A tryptophan stands out on the target surface considered here, its broad ring carried on a loop beside a run of strands that mix charged, polar and hydrophobic side chains. The target is the acyl-coenzyme A thioesterase THEM4, and the binder is a helical miniprotein of 66 residues. All structures and effects on binding described here are predicted by computation, and none is measured.

Target sequence: MKSLQQRAAPDGVCFGCGVQNKQGLQIQSYWDDNQEYVIAHHTPDACYVGWPSLVYGGLISCLVDCHSNWTAMAYHYRAENREPETLPRIDCVTGTLNIKYIKPTPMGVPLLLKARVDGEVGRKTRVLCEVYAKDTLTALGDSVFVKVDVGHLARTI

Starting binder: QRSFFDWLNDDDEDNPFSPKGQRKTQRETDRNFDEQEERLAGPGSSRDFWDEFDPTDPESMRRWLQ

Modelled complex:
């Protein structure tokens, strides 16, 4: 099954989620079975250590930012009754990114990110994200994404 | 009708880049974090954990990682 990134942005080069960025994290986001949450699984590489045995907190922010952005865009496609492969592309930029670190995130375990839109999908869209390690909540995200018209500005994308 | 750039420059509570928008967004975020933590992990879960966790203490770290 293809991720939202593979379906809507196969040419993407983002450090966090770009399909074409082989040196990046290549986060992959999917609708859950009930289409209630958008989910991603990610196991950080050892180089992203912060305090010994713990994941660098900045990496958690990166995962939340990219996954939450794709959650906002996924909700936009659904609100327009169209599939992620269709044109025109929906693109959002981060307006705010807020993280609360509930508990330290252990290195070496798969992380689960669960995100949903809170409220309406519109020019600004709020996304709430939950980060789990071994079923333990370790971080929360609350972010706002702003829909942009990149067709005017981009010729190759 | 307002352009995207006109909207970005307005000090409007629905513009997350404006002072009003930033203040409203932060209030909503603070409320959401409290509500989500209480629902998903229990009230005060983060505070109670961080009051006792010490990343420089090997026993504290081993307890967390086991």
């Amino acid at each position: 099954m293809k991720s939202l990134q593979q379906r809507a942005a196969p040419d993407g080069v983002c450090f966090g989620c770009g399909v074409q960025n082989k040196q990046g994290l290549q986060i992959q986001s999917y609708w859950d079975d009930n289409q209630e949450y958008v989910i991603a699984h990610h196991t950080p590489d050892a180089c992203y250590v912060g305090w010994p045995s713990l994941v660098y907190g900045g990496l958690i922010s990166c995962l939340v930012d990219c996954h939450s952005n794709w959650t906002a865009m996924a909700y936009h496609y659904r609100a327009e009754n169209r599939e992620p492969e269709t044109l025109p592309r929906i693109d959002c930029v981060t307006g705010t990114l807020n993280i609360k670190y509930i508990k330290p995130t252990p290195m070496g375990v798969p992380l689960l990110l669960k995100a949903r839109v809170d409220g309406e999908v519109g020019r600004k869209t709020r996304v709430l994200c939950e980060v789990y390690a071994k079923d333990t909540l370790t971080a929360l995200g609350d972010s706002v994404f702003v829909k942009v018209d990149v067709g005017h500005l981009a010729r190759t994308i | 009708q307002r352009s995207f750039f006109d909207w970005l420059n307005d000090d409007d509570e629905d513009n997350p880049f404006s002072p009003k928008g930033q203040r409203k967004t932060q209030r909503e975020t603070d409320r959401n974090f409290d509500e989500q933590e209480e629902r998903l992990a229990g009230p005060g879960s983060s505070r109670d954990f961080w009051d006792e966790f010490d990343p420089t203490d090997p026993e504290s770290m081993r307890r967390w990682l086991q």

The binder's first helix and following loop begin near the target's V146, its long second helix lies across the strands, and the remainder reaches the loops bearing the target's W51 and P104. Mutations always refer to the binder. Each variant is compared with the running best, which it replaces only if it ranks higher.

## Variant 1: positions 28 and 49

With E28I and F49I, the design is far less likely to bind, by the model. Binder E28 ordinarily forms a salt bridge with the target's R126, while F49 rests against the target's K103 and P104. Isoleucine offers neither a charge nor a ring, but the model finds no reliable placement for this variant, so the two losses cannot be weighed.

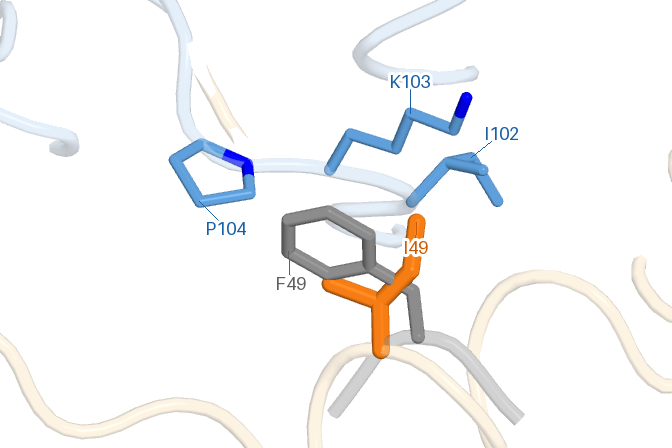
F49I near target I102, K103 and P104, with the old side chain gray, the new one orange and the target's residues blue. Each close-up shows one of several predicted models, with close polar atoms joined by dashes; only those that persist from model to model count as bonds in the text.

## Variant 2: positions 17 and 65

The pair F17Y and L65F ranks lower. Y17 stays against the target's G95 and V146 and adds a hydrogen bond to the backbone of target T94. F65 reaches target L54 as well as P106. Elsewhere, binder S46 loses its backbone bond to target I102 and W64 leaves P106, which may outweigh the local gains.

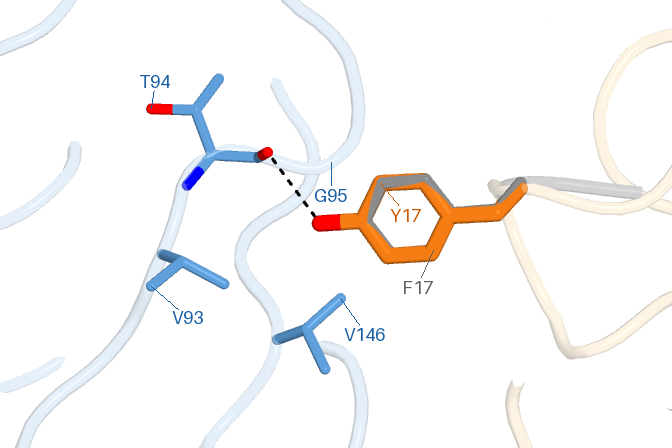
F17Y with target V93, T94, G95 and V146.

## Variant 3: positions 25 and 41

T25D together with A41V is expected to give a stronger binder. Where threonine simply leaned on the target's T96, aspartate forms salt bridges with target K124 and R126, a natural match for this basic patch. V41, also on the second helix, settles against target L137, which alanine hardly reached. Either could explain the gain, and both enter the running best.

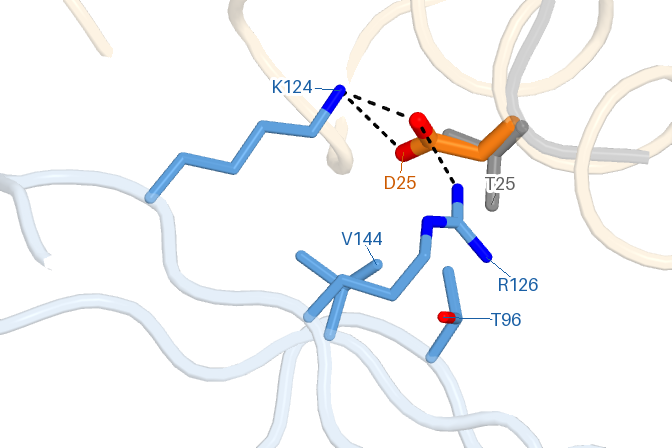
T25D among target T96, K124, R126 and V144.

## Variant 4: positions 32 and 53

Combining N32S with F53M ranks far lower, and no dependable complex emerges. In the running best, N32 lies against the target's L128 and hydrogen-bonds to its D142, while the loop residue F53 covers target L54 and P104. Serine may be too short for the former role, and flexible methionine a poor substitute for a flat ring.

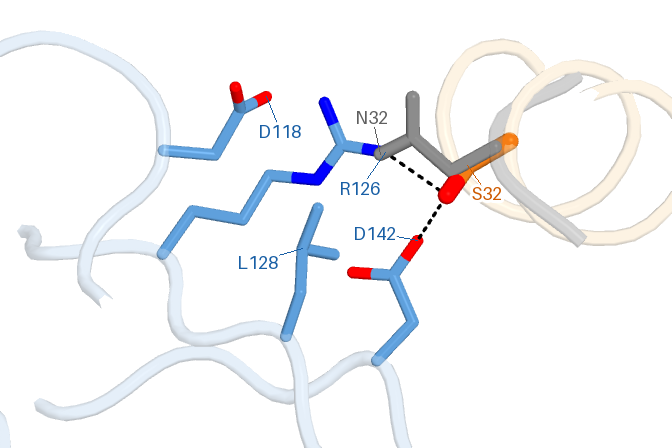
N32S beside target D118, R126, L128 and D142.

## Variant 5: positions 7 and 56

W7Y and T56L yield what is expected to be a weaker binder. Y7, in the first helix, still meets the target's R123 and V146, and L56 still meets target W51. With the same partners retained, the contacts do not explain the decline.

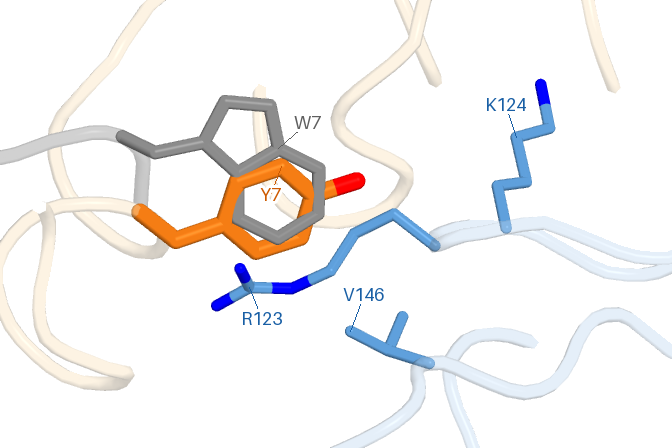
W7Y next to target R123, K124 and V146.

## Variant 6: positions 5, 14 and 46

The variant carrying F5M, D14N and S46G ranks lower. M5 gives up the phenylalanine's contact with target H152, and position 14 remains peripheral. In the third helix, G46 loses serine's hydrogen bond to the backbone of target Y101 and only grazes I102. Glycine has no hydroxyl and tends to loosen helices, either of which could contribute.

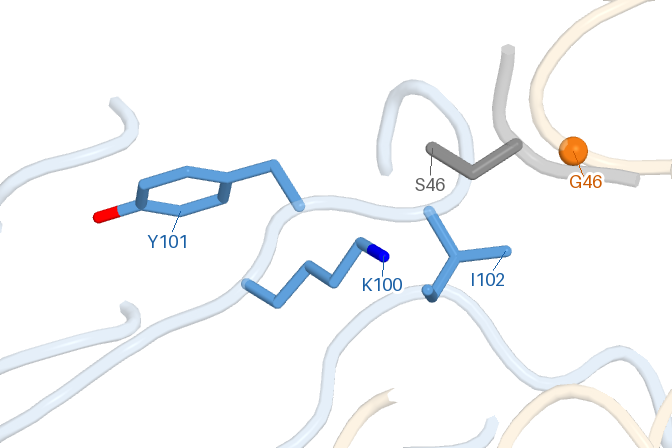
S46G near target K100, Y101 and I102.

## Variant 7: positions 29 and 64

T29S and W64Y make the design more likely to bind, by the model. S29 remains against the target's N98 and D142 but drops threonine's hydrogen bonds to them and to R126. Binder D25 now bonds to target T96 and N98, while losing its salt bridge to K124. In the fourth helix, Y64 reproduces tryptophan's packing on target K103, P104 and P106 and its bond to the P104 backbone. The smaller residues may seat more easily, although the contacts give no clear cause. Both are carried forward.

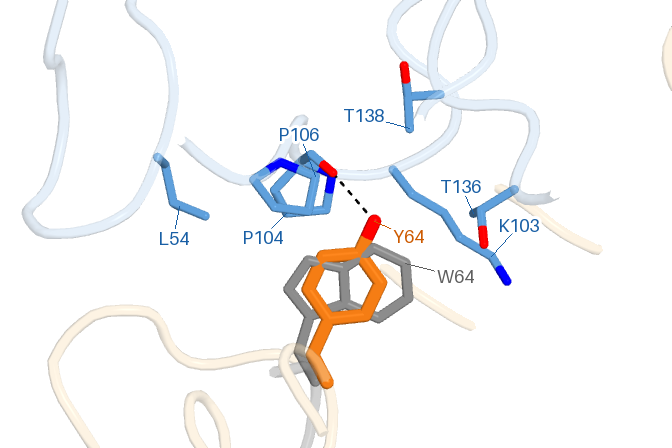
W64Y with target L54, K103, P104 and P106.

## Variant 8: positions 25 and 26

D25Y with Q26R ranks about level with the running best, which stays as it is. Y25 trades aspartate's hydrogen bonds and salt bridge for packing against the target's T96 and V144, while R26 only brushes target N98. Binder S29 gains bonds to target N98 and D142, perhaps in compensation. A negative charge at position 25 therefore appears dispensable in this setting.

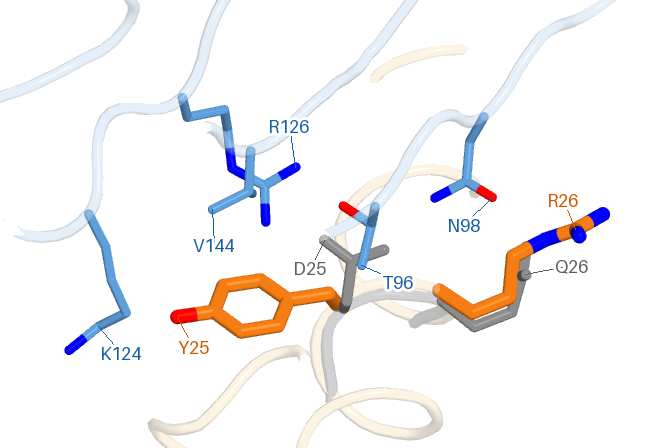
D25Y and Q26R with target T96, N98, K124, R126 and V144.

## Variant 9: positions 5, 14 and 46

After F5N, D14Q and S46L, a much weaker binder is expected. N5 lets go of the target's H152 and T156, and Q14 stays marginal. L46 touches target I102 and K103 but cannot replace serine's hydrogen bonds to the Y101 and I102 backbone. As in variant 6, a ring and a hydroxyl disappear together, so their contributions remain entangled.

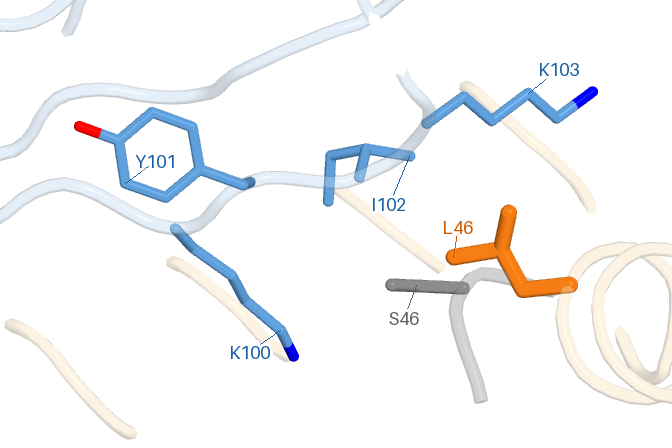
S46L beside target K100, Y101, I102 and K103.

## Variant 10: positions 13, 37 and 49

E13L, E37D and F49Y together rank far lower, leaving the binder without a credible docked position. E13 was scarcely in contact, but E37 paired with the target's K100, which a shorter aspartate might not reach. Y49 adds a hydroxyl to the ring that lay against target K103 and P104. Both explanations remain conjecture.

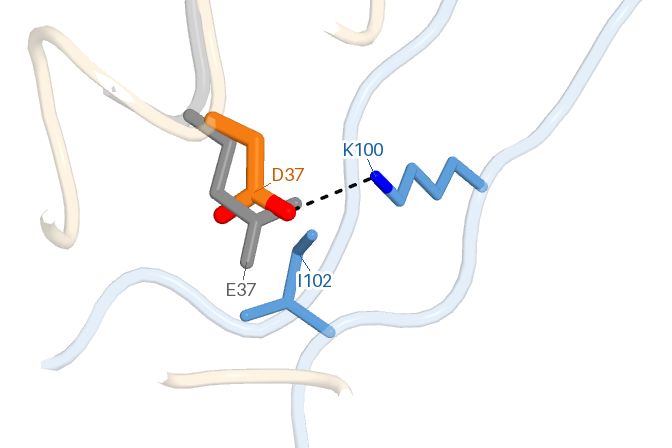
E37D near target K100 and I102.

## Variant 11: positions 34, 38 and 61

The combination of D34R, E38R and M61I ranks higher. Neither arginine makes a lasting contact with the target, I61 rests on target L54 just as methionine did, and binder Y64 loses touch with target P106. The contacts thus leave the gain unexplained, though reduced negative charge on the binder or a firmer fit of isoleucine could play a part. All three join the running best.

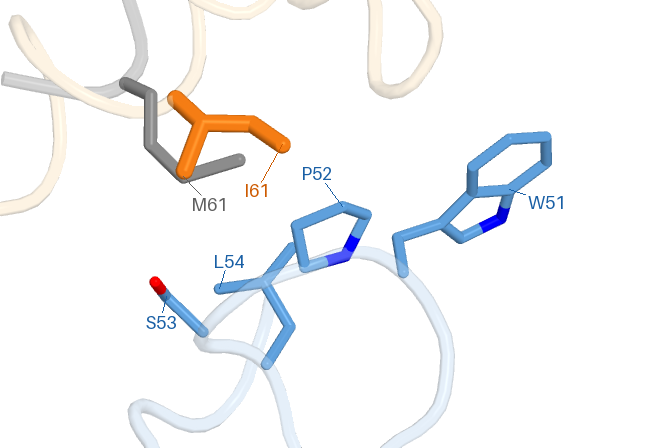
M61I with target W51, P52, S53 and L54.

## Variant 12: positions 13 and 53

By the model, E13D plus F53L leaves the binder far less likely to bind. Position 13 remains on the fringe. L53 keeps the target's P104 but no longer reaches its L54, and binder S46 loses its bonds to the target backbone. The phenylalanine ring may be needed to span the two target loops and steady the neighbouring helix.

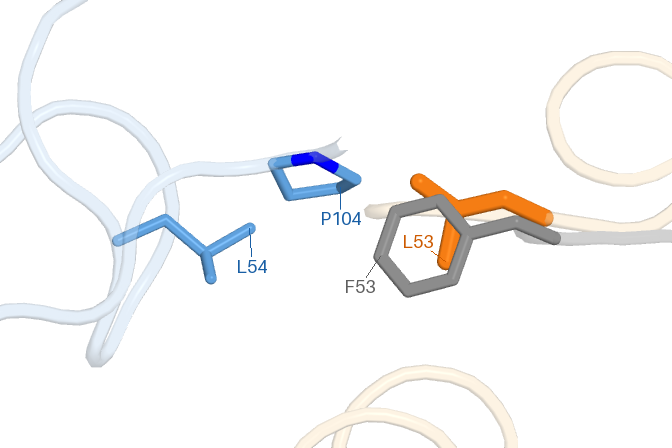
F53L with target L54 and P104.

## Variant 13: positions 5 and 53

Introducing F5I and F53H is expected to produce a much weaker binder. Position 5 shifts from the target's L153 to its T156. H53 holds neither target L54 nor P104, and binder S46 and W50 both lose bonds to the target backbone. A ring alone seems insufficient here, perhaps because histidine is smaller and more polar.

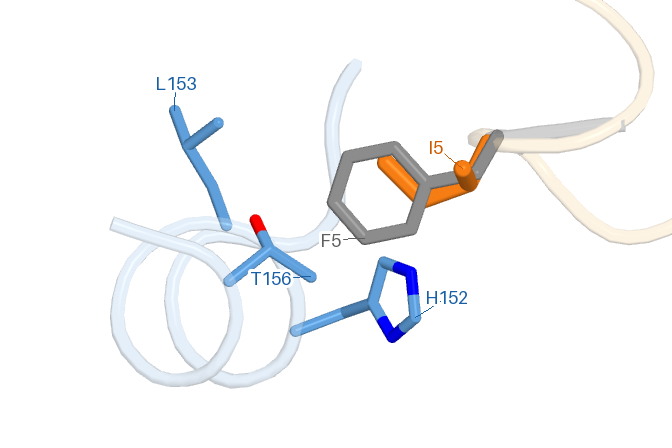
F5I near target H152, L153 and T156.

## Variant 14: positions 28, 33 and 37

E28K, F33I and E37K send the design much lower in the ranking. F33 spreads over target N98, I99, K100, L140, G141 and D142, whereas I33 retains only K100 and D142. The charge reversals remove salt bridges to the target's R126 and K100, although K28 finds a new partner in target D118. Lost packing and poorer charge matching probably both contribute.

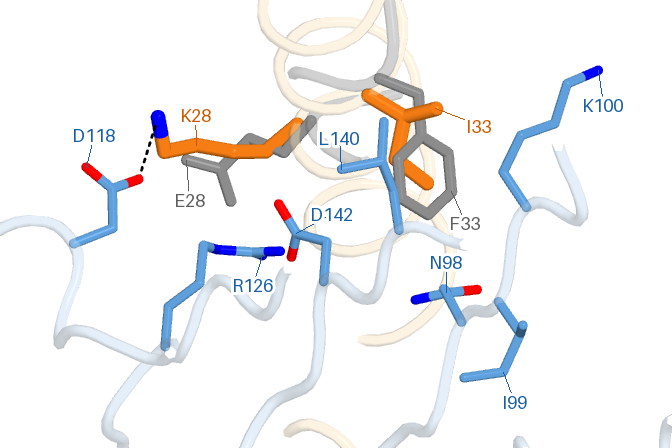
F33I and E28K among target N98, K100, D118, R126, L140 and D142.

## Variant 15: positions 1, 7 and 25

The model judges Q1F, W7Y and D25H in combination far less likely to bind. F1 finds no stable partner, and Y7 keeps the target's R123 but loses V146. H25 hydrogen-bonds to target T96, N98 and D142 without the salt bridge to R126, and binder S46 loses its backbone bonds. Since variant 8 tolerates losing that bridge, it is unlikely to be the whole explanation.

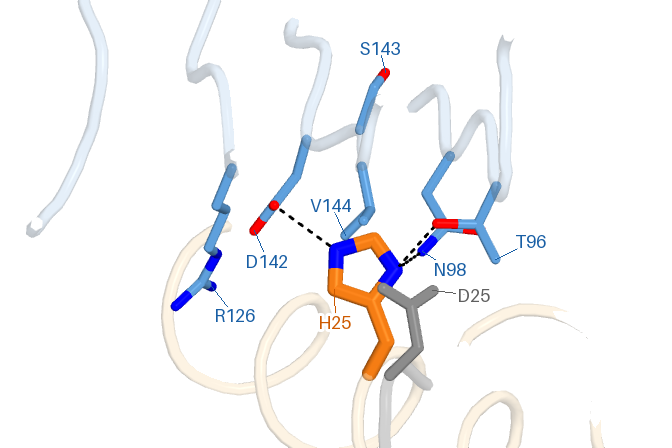
D25H with target T96, N98, R126, D142 and V144.

## Variant 16: positions 1, 40 and 53

Q1S, L40V and F53N give a design that ranks far lower. Position 1 again has no steady partner. The shorter V40 keeps the target's L137 but loses E130, and binder V41 slips off L137. Polar N53 abandons target L54 and P104, and the backbone bonds of binder S46 vanish, suggesting that the interface loosens in several places.

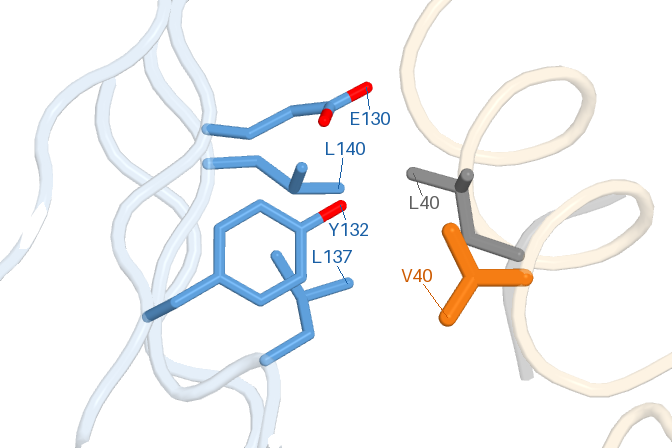
L40V beside target E130, Y132, L137 and L140.

## Variant 17: positions 46 and 55

A weaker binder is expected from S46F and P55L. F46 lies against the target's K100 instead of bonding to the Y101 and I102 backbone, and the salt bridge from binder E37 to K100 disappears, possibly crowded out. L55 still touches target W51, but binder F53 loses target L54, perhaps because the loop depends on proline's rigidity.

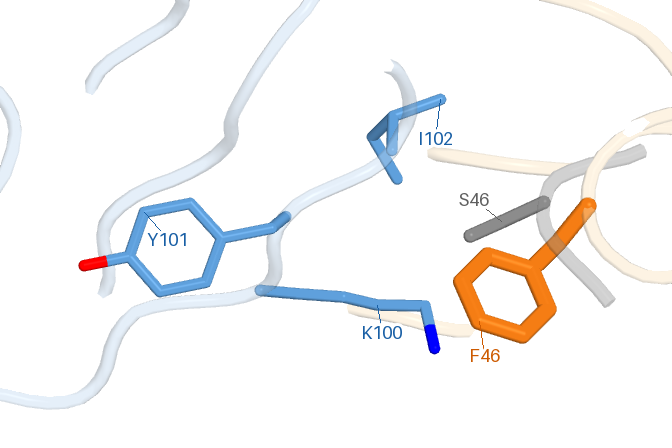
S46F near target K100, Y101 and I102.

## Variant 18: positions 4, 29 and 40

With F4K, S29R and L40Y, the design is far less likely to bind, by the model, which cannot place it with any assurance. Lysine puts a charge where F4 met the target's V146 and L153. Arginine brings bulk where S29 fitted against target N98 and D142, as does tyrosine where L40 met target E130 and L137. Any of these could disrupt the fit.

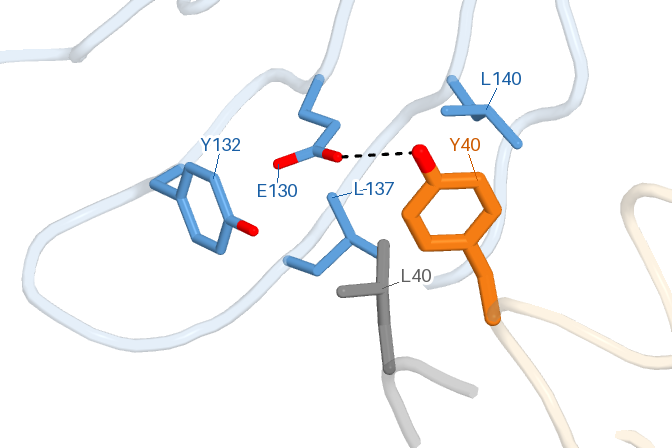
L40Y with target E130, Y132, L137 and L140.

## The resulting design

The overall best is variant 11, which carries T25D, T29S, D34R, E38R, A41V, M61I and W64Y. It ranks far higher than the starting binder, and its interface is predicted with confidence.

Final binder: QRSFFDWLNDDDEDNPFSPKGQRKDQRESDRNFREQERRLVGPGSSRDFWDEFDPTDPESIRRYLQ

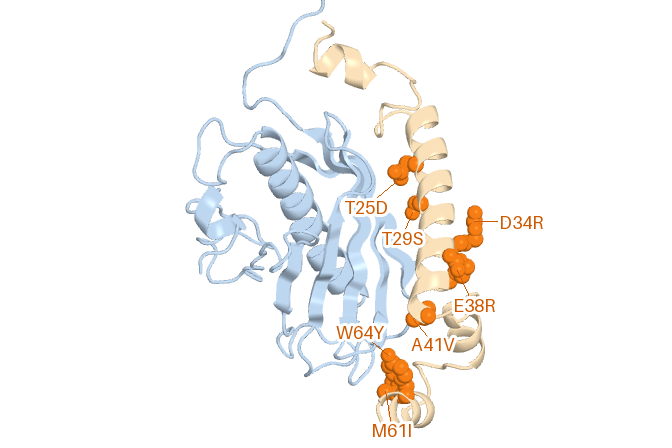
The whole final complex, with the target pale blue, the binder pale orange and side chains that differ from the start as orange spheres.

## What the target asks of a binder

Because every variant combines mutations, preferences at single positions are inferences. Along the target's strands, the predictions favor a broad ring at binder position 33, a small hydroxyl-bearing residue at 29 and an asparagine at 32 to bond with target D142. They favor glutamates at 28 and 37, facing target R126 and K100, and leucine and valine at 40 and 41, against target L137. Aspartate suits position 25, although tyrosine appears tolerable.

On the flanks, the predictions favor hydrophobic rings: binder F4, F5, W7 and F17 around target V146 and L153, and F49, W50, F53 and Y64 around target P104. Position 53 shows the most consistent pattern, since every variant that replaces its phenylalanine ranks far lower. A serine at 46 supplies hydrogen bonds to the target backbone, while binder P55 and T56 meet target W51 and I61 meets target L54.

The changes to avoid, on these predictions, are shrinking the rings at 33 and 53 or making them polar, reversing the charges that face the target's basic residues, and replacing the serine at 46 with glycine or a bulky hydrophobic residue. An added contact is no assurance of a higher rank when established ones are lost elsewhere.